Designing a minibinder for a hemolysin-type calcium-binding repeat protein

The site on this hemolysin-type calcium-binding repeat-containing protein from Acetobacteraceae posed a problem of mixed chemistry. Its strands and loops set nonpolar side chains among acids, amides and backbone groups, so a helical binder had to cover the former without stranding the latter. All structures and outcomes here are a model's predictions, plausible but untested by measurement.

Target sequence: MTGFASIHGSACDDTIDTTSAGSRRDYIEAAGGADTVNSGGGNDTVHAGSGRDLVYAGSGNDVAYGDAGRDTIYGGSGNDLIEGGSDNDALFGEASRDTILGGQGDDYLAGGAGNDMLTGDGAGFAAREDTFYYDSNFGDDIITDFDLGRDVLEIKVGINATSVADPADLAPFVTEIHGNAVIAFSNGDSITLQGITKDDLLADLEHVIRIV

Starting binder: DEKKRYARELFTLLMLMIKLQQHMQDPDYDPDNPELQRRMEEVQQEFQEAVKERDLSEETMKLIQEFMQNLPNGNYDELMEMAQEIFQQILKD

Predicted structure:
């Protein structure tokens, strides 16, 4: 089935599942309530609305907005745009080149595989603690607004088959490109912290890095 | 440091323009879906406002002009390098 549909939820807790539509492009507004959305294949647009929502965007190049409330969003496969909105969100790009904007609140961002762009807060917001999660084989990522004073890089123990087990173990992997600190692994994976110098990152590893 | 914060704000907007343009260049992009174009217009307006808030150097403005000229047809790596050049030039100003 091809084409698109416009789907509107209610103020109640809804379950919206368009996976049976195949590659149909869907425009979904889940509205209020704690909603669950699975938009399936196709390049979909989801507004989760208010409430604590769960979104699976699926395959295709999707656009997902959590809007208000504590949301959980999975981009799936494809080059996705994910915006958490307000309140504390959990945002997962998964595969391919994703763009993830946490927004307001203490957000948890995981780009996944692929060359991702991650922004914790966005301009003009009060400083909040955002967490950026990394496990092996994550590609070349850029965090555009990492705040050494508040944000955390959460690094999986042994990432990329290294011996990394404590924050200080990352020091040999830190370099600098274009004046930005870069945590670079031998498999080609890298995390660029825009506007953070190598020296500033190295001075703060114990506060910035959390090994999990 | 206020200059570094400003430079990162502009860099974020430049990167978002790159990502939105790449998304719209996807062969499966639906030109009848207004969402990505609306978002691009919002980002471009925010970028223009941010540029007007400061007296950026002639060198910085030339780099921005070059970036904007290449945005429609540039590949990701080239546009990324241009965005990094703009970021570094702002820090030098």
């Amino acid at each position: 089935m091809t084409g698109f549909a416009s789907i509107h939820g209610s103020a109640c807790d809804d379950t919206i599942d368009t996976t049976s539509a195949g590659s149909r492009r869907d425009y979904i507004e889940a509205a209020g309530g704690a909603d669950t959305v699975n938009s399936g294949g196709g390049n979909d647009t989801v507004h989760a609305g208010s409430g604590r929502d769960l979104v699976y965007a699926g395959s295709g190049n999707d656009v997902a907005y959590g809007d208000a409330g504590r949301d959980t969003i999975y981009g799936g496969s494809g080059n996705d745009l994910i915006e958490g909105g307000s309140d504390n969100d959990a945002l997962f790009g998964e595969a391919s080149r994703d763009t993830i904007l946490g927004g307001q609140g203490d957000d948890y961002l995981a780009g996944g595989a692929g060359n991702d762009m991650l922004t914790g807060d966005g301009a003009g917001f009060a400083a909040r603690e955002d967490t950026f999660y990394y496990d092996s084989n994550f590609g070349d990522d850029i965090i555009t607004d990492f705040d050494l004073g508040r944000d955390v890089l959460e690094i999986k123990v042994g990432i990329n088959a290294t011996s990394v087990a404590d924050p200080a173990d990352l020091a040999p992997f830190v370099t600098e490109i274009h004046g930005n600190a870069v945590i670079a692994f031998s498999n080609g994976d890298s995390i660029t912290l825009q506007g953070i110098t190598k020296d500033d990152l190295l001075a703060d590893l114990e506060h910035v890095i959390r090994i999990v | 440091d206020e200059k570094k914060r400003y430079a990162r704000e502009l860099f974020t907007l430049l990167m978002l323009m790159i990502k939105l343009q790449q998304h719209m260049q996807d062969p499966d992009y639906d030109p009848d879906n207004p969402e990505l174009q609306r978002r691009m217009e919002e980002v471009q307006q925010e970028f223009q406002e941010a540029v007007k808030e400061r007296d950026l150097s002639e060198e910085t403005m030339k780099l921005i002009q070059e970036f904007m000229q290449n945005l429609p047809n540039g590949n990701y790596d080239e546009l990324m390098e241009m965005a990094q050049e703009i970021f570094q030039q702002i820090l030098k100003d």

Edited residues belong to the binder, and the residues they contact to the target. Each round began from the best design so far.

1. The first round made R5K in helix 1, where Arg5 had no lasting contact with the target. Predicted affinity stood level with that of the starting design, which was retained. Lys5 found no partner either, so exchanging one positive side chain for another probably mattered little.

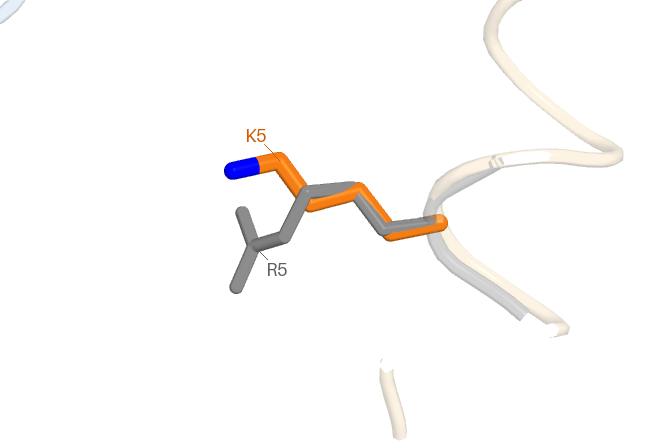
R5K, with no target residue near enough to draw; close-ups show old side chains in gray, new ones in orange and target residues in blue. In every panel, a dashed line is a polar contact in that particular model; a bond that most other predictions lack is treated as absent in the text.

2. E35D and R39D were made together in helix 2. Glu35 had lain against Thr45 and Tyr65, hydrogen-bonding to the latter, while Arg39 formed a salt bridge with Glu83. In this model, the pair left the binder far worse at binding and was dropped. No reliable binding arrangement emerged. Shorter reach and an acid facing Glu83 were plausible causes, though the edits could not be separated.

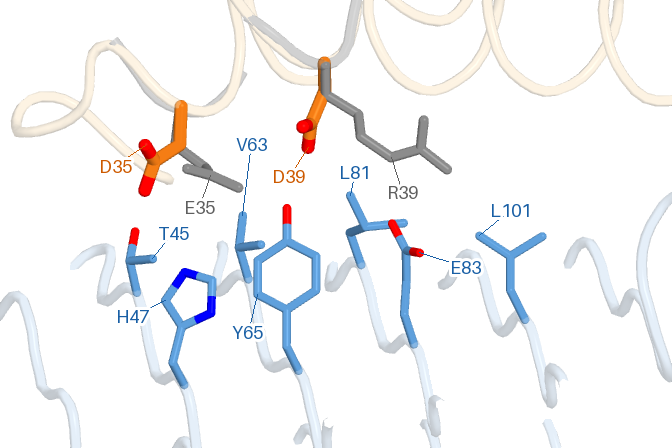
E35D and R39D laid onto the earlier pose, near target Tyr65 and Glu83.

3. E35R alone reversed the charge of the glutamate beside Thr45 and Tyr65. Given this edit, the binder was expected to bind worse, and Glu35 stayed. Arg35 rested against Tyr27 instead, suggesting that the lost contacts, including the hydrogen bond to the Tyr65 hydroxyl, were worth more than the new one.

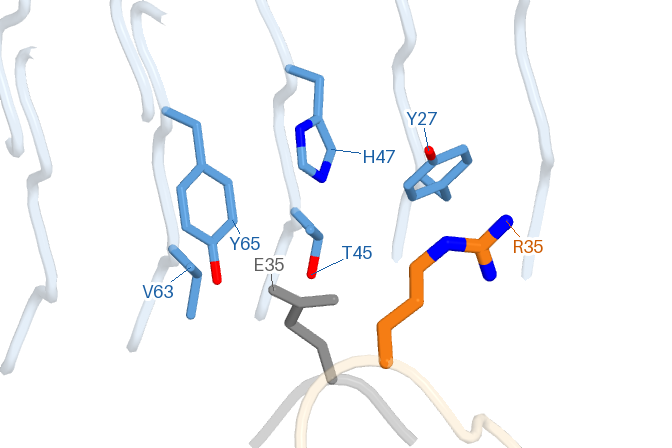
E35R with target Tyr27, Thr45 and Tyr65.

4. Y29G removed a side chain that only grazed Asn43, in the loop after helix 1. Predicted engagement with the target intensified, making this the best design so far. Gly29 itself made little contact, but binder Asp26 gained a hydrogen bond to Asn79 and a salt bridge with Arg97. Glycine's flexibility may have let the loop settle more favorably.

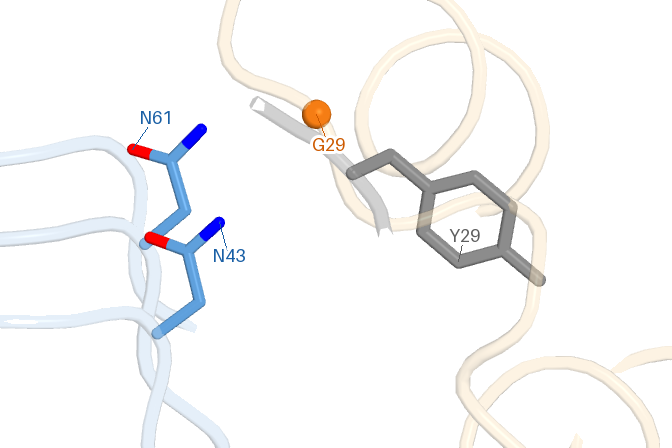
Y29G with target Asn43 and Asn61.

5. R39N replaced the arginine paired with Glu83 by a short, neutral amide. Versus the best design so far, the variant was probably a far weaker binder, and it was discarded. The model could not place it on the target with confidence. This single edit implied that the arginine's charge, reach or both anchored helix 2.

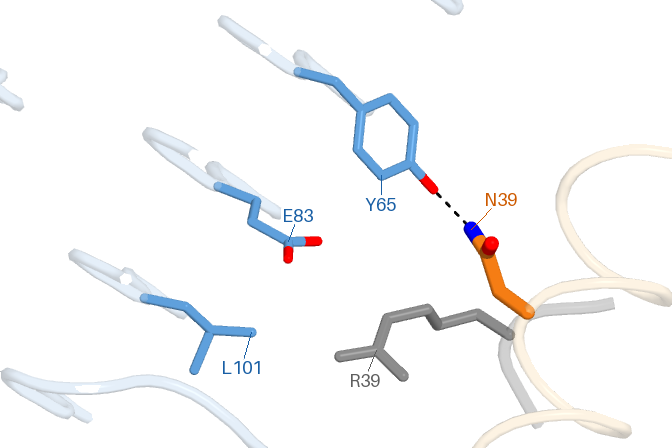
R39N with target Tyr65, Glu83 and Leu101.

6. H23M altered the end of helix 1, where His23 touched Asn61 and hydrogen-bonded to the Asn79 backbone. In terms of predicted binding, it was an improvement and was carried forward. Met23 spread across Asn61, Asn79, Asp80 and Leu81, although binder Asp26 lost its salt bridge. The flexible side chain may have fitted this partly nonpolar patch better than the ring.

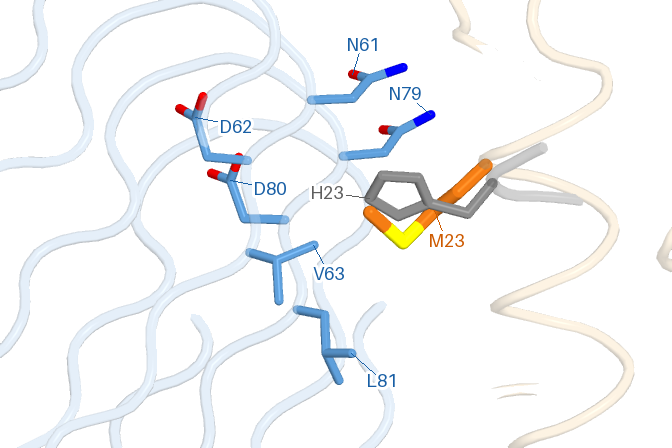
H23M with target Asn61, Asn79, Asp80 and Leu81.

7. L16I in helix 1 was combined with R38L in helix 2. Leu16 had skimmed Leu81, Thr99, Leu101 and Met117, and Arg38 had brushed Tyr65. Computed affinity fell below that of the best design so far, and neither edit was kept. Ile16 met Leu101, Leu38 had no stable partner, and binder Thr12 and Met23 lost some packing. Isoleucine's branching may have disturbed helix 1, but either edit could have been responsible.

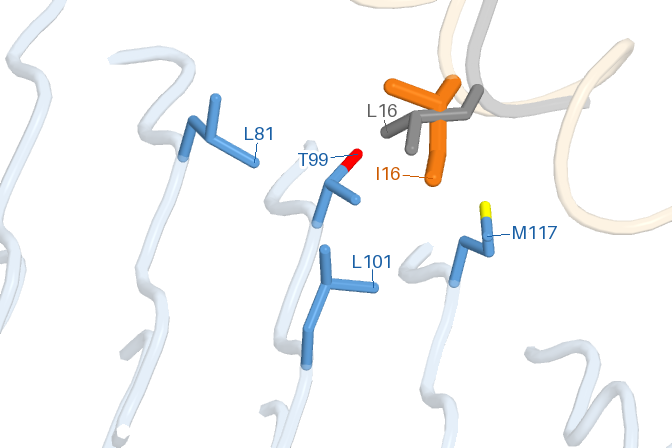
L16I with target Leu81, Thr99, Leu101 and Met117.

8. R8Y changed a helix 1 residue that lay against Asp145, Gln194 and Gly195 and hydrogen-bonded to the Phe146 backbone. The edit appeared to leave the modelled binder worse at binding, so it was set aside. Tyr8 kept those neighbors but bonded to the backbone of Gln194 and Gly195 instead. The ring's new bonds evidently did not compensate, perhaps because the link to Phe146 mattered more.

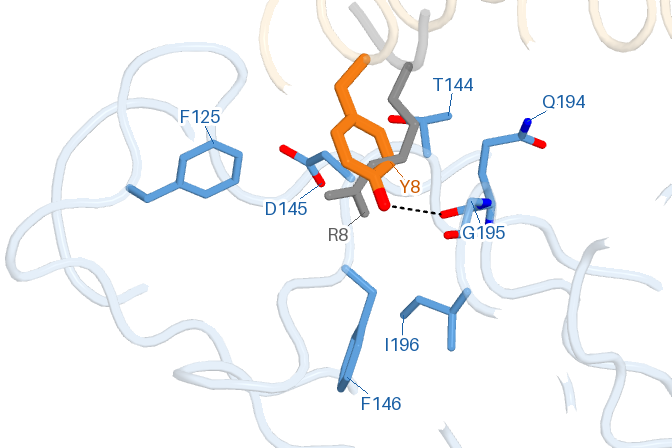
R8Y with target Asp145, Phe146, Gln194 and Gly195.

9. R39Q and Q84N were tested together. Arg39 had paired with Glu83, while Gln84, in helix 4, touched His178 and hydrogen-bonded to Asn180 and Gln194. With both edits the binder was predicted to bind far worse, and both were rejected. Gln39 bonded to Tyr65 but offered no salt bridge, and the shorter Asn84 scarcely reached its former partners. Losing Arg39 might have sufficed, leaving the cost of Q84N uncertain.

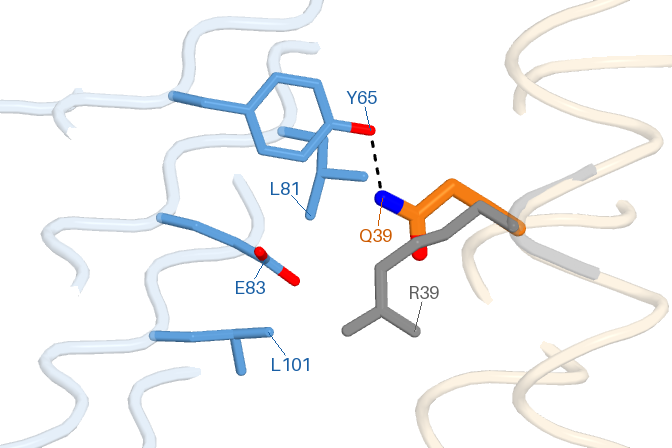
R39Q with target Tyr65 and Glu83.

10. M23N put a small amide in place of the methionine covering Asn61, Asn79, Asp80 and Leu81. Engagement likely remained steady in the model, and Met23 was retained. Asn23 gave up that packing but hydrogen-bonded to the Asn79 backbone. Histidine had done so too, so the contacts did not fully explain why methionine and asparagine both suited the position.

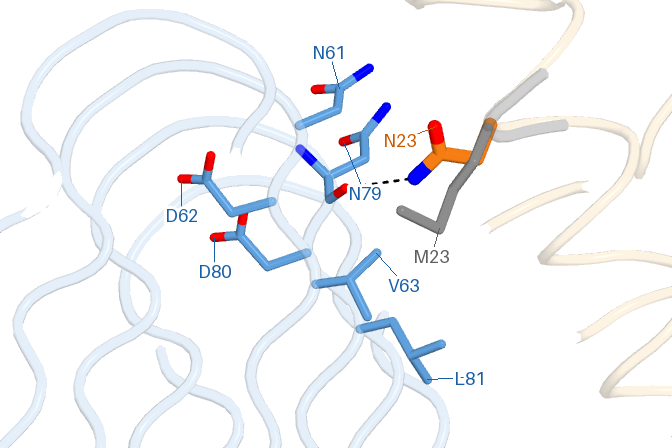
M23N with target Asn61, Asn79 and Leu81.

11. K19Q and M23I both lay in helix 1. Lys19 had touched Thr99 and Met117 and bonded to the Asn115 backbone, while Met23 covered the patch around Asn79. The variant was probably an equally good binder by prediction, and it was not adopted. Gln19 bonded to Thr99 and touched Arg97 and Met117, whereas Ile23 made only glancing contact. Both positions seemed tolerant, unless a gain had masked a loss.

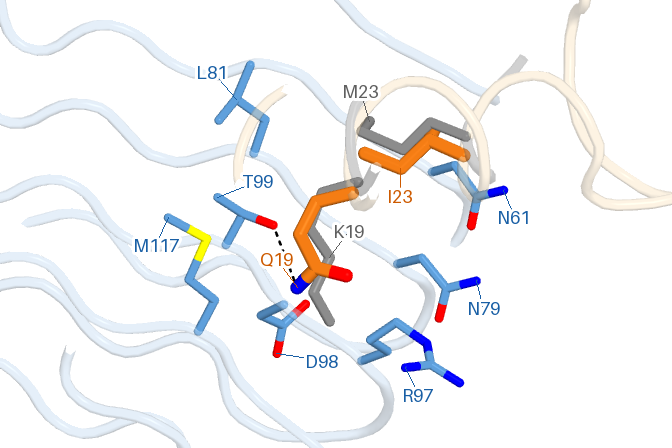
K19Q and M23I with target Asn79, Arg97, Thr99 and Met117.

12. Y76V shrank a helix 4 residue at the fringe of Arg97. For predicted binding this was neither a gain nor a loss, and Tyr76 stayed. Val76 was similarly peripheral, suggesting that the ring had contributed little in this design.

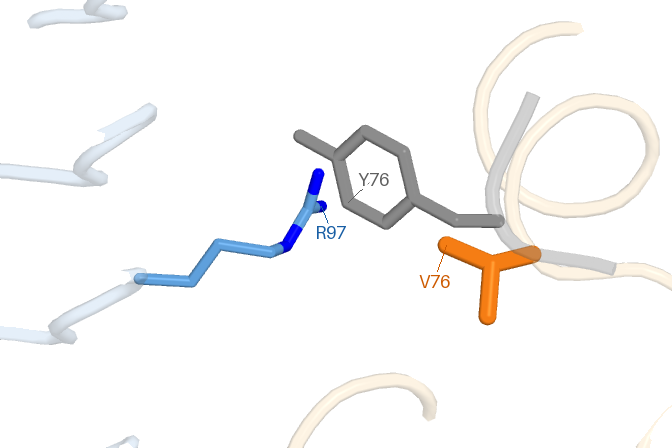
Y76V with target Arg97.

13. F11Q replaced the helix 1 phenylalanine seated on Ile142, Thr144 and Gln194. Predicted affinity stood far below that of the best design so far, and the edit was discarded. Gln11 merely brushed Gln194, and binder Lys19 lost contact with Met117. A polar amide probably could not replace the ring's broad hydrophobic cover.

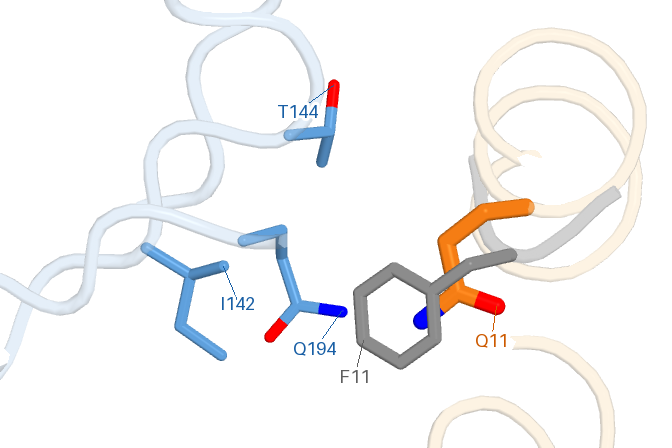
F11Q with target Ile142, Thr144 and Gln194.

14. R8Q was paired with N33K. Arg8 still bonded to the Phe146 backbone, while Asn33, in helix 2, by now only grazed Arg25 and Thr45. In this model, the pair left the binder better at binding, and both edits were carried forward. Gln8 bonded to the backbone of both Phe146 and Gln194, binder Arg5 gained a salt bridge with Asp147, and Lys33 had no persistent contact. An amide, able to donate and accept hydrogen bonds, plausibly suited these loops, but neither edit was tested alone.

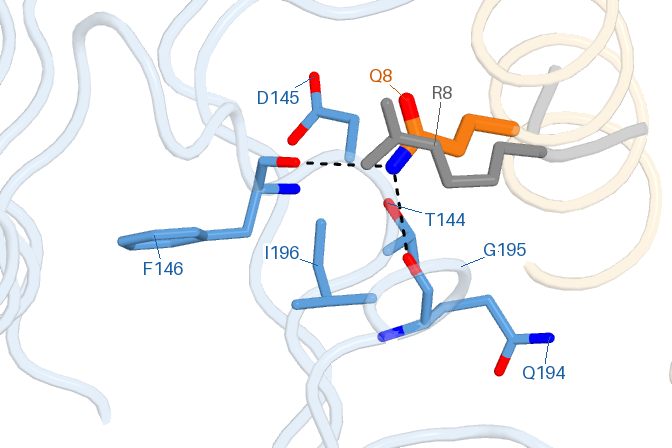
R8Q with target Asp145, Phe146 and Gln194.

15. E35D was combined with F87H. Glu35 had engaged Thr45 and Tyr65, and Phe87, in helix 4, had covered Gln194 and Gly195. The pair was expected to bind worse and was not kept. Asp35 fell short of the Tyr65 hydrogen bond, while His87 bonded to Gln194 but no longer covered Gly195. Either lost reach or lost nonpolar surface could have explained the decline.

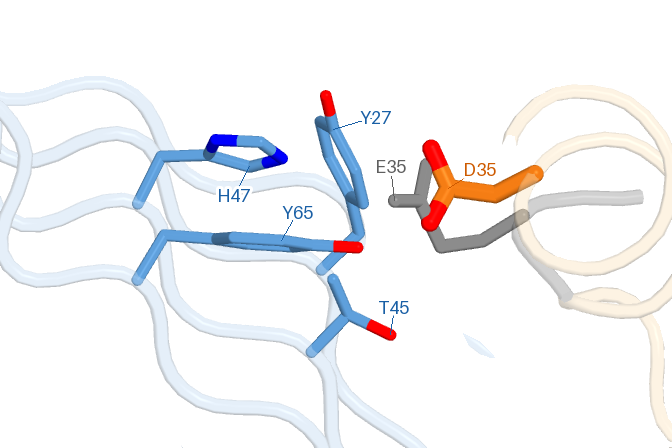
E35D with target Thr45 and Tyr65.

The best design overall came from round 14 and carried R8Q, H23M, Y29G and N33K. It was predicted to bind far better than the starting design, with a confidently modelled interface.

Final binder: DEKKRYAQELFTLLMLMIKLQQMMQDPDGDPDKPELQRRMEEVQQEFQEAVKERDLSEETMKLIQEFMQNLPNGNYDELMEMAQEIFQQILKD

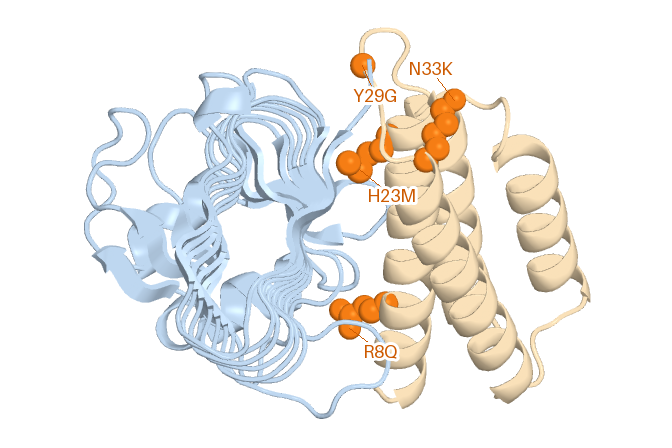
The final complex, with the target pale blue, the binder pale orange and side chains that differ from the start as orange spheres.

For this target, the predictions most clearly favored a long positive side chain at binder position 39, facing target Glu83, and an aromatic ring at position 11, near target Thr144 and Gln194. They also favored glutamate at 35, reaching target Tyr65, glycine at 29, and methionine or asparagine at 23. Less certainly, they supported a side chain at 8 that bonded to the target's Phe146 backbone, and retention of Gln84 and Phe87 beside target Gln194. Binder positions 5 and 76 tolerated the edits tried. The changes to avoid were shortening and neutralizing Arg39, making position 11 polar, reversing the charge at 35 and placing tyrosine at 8.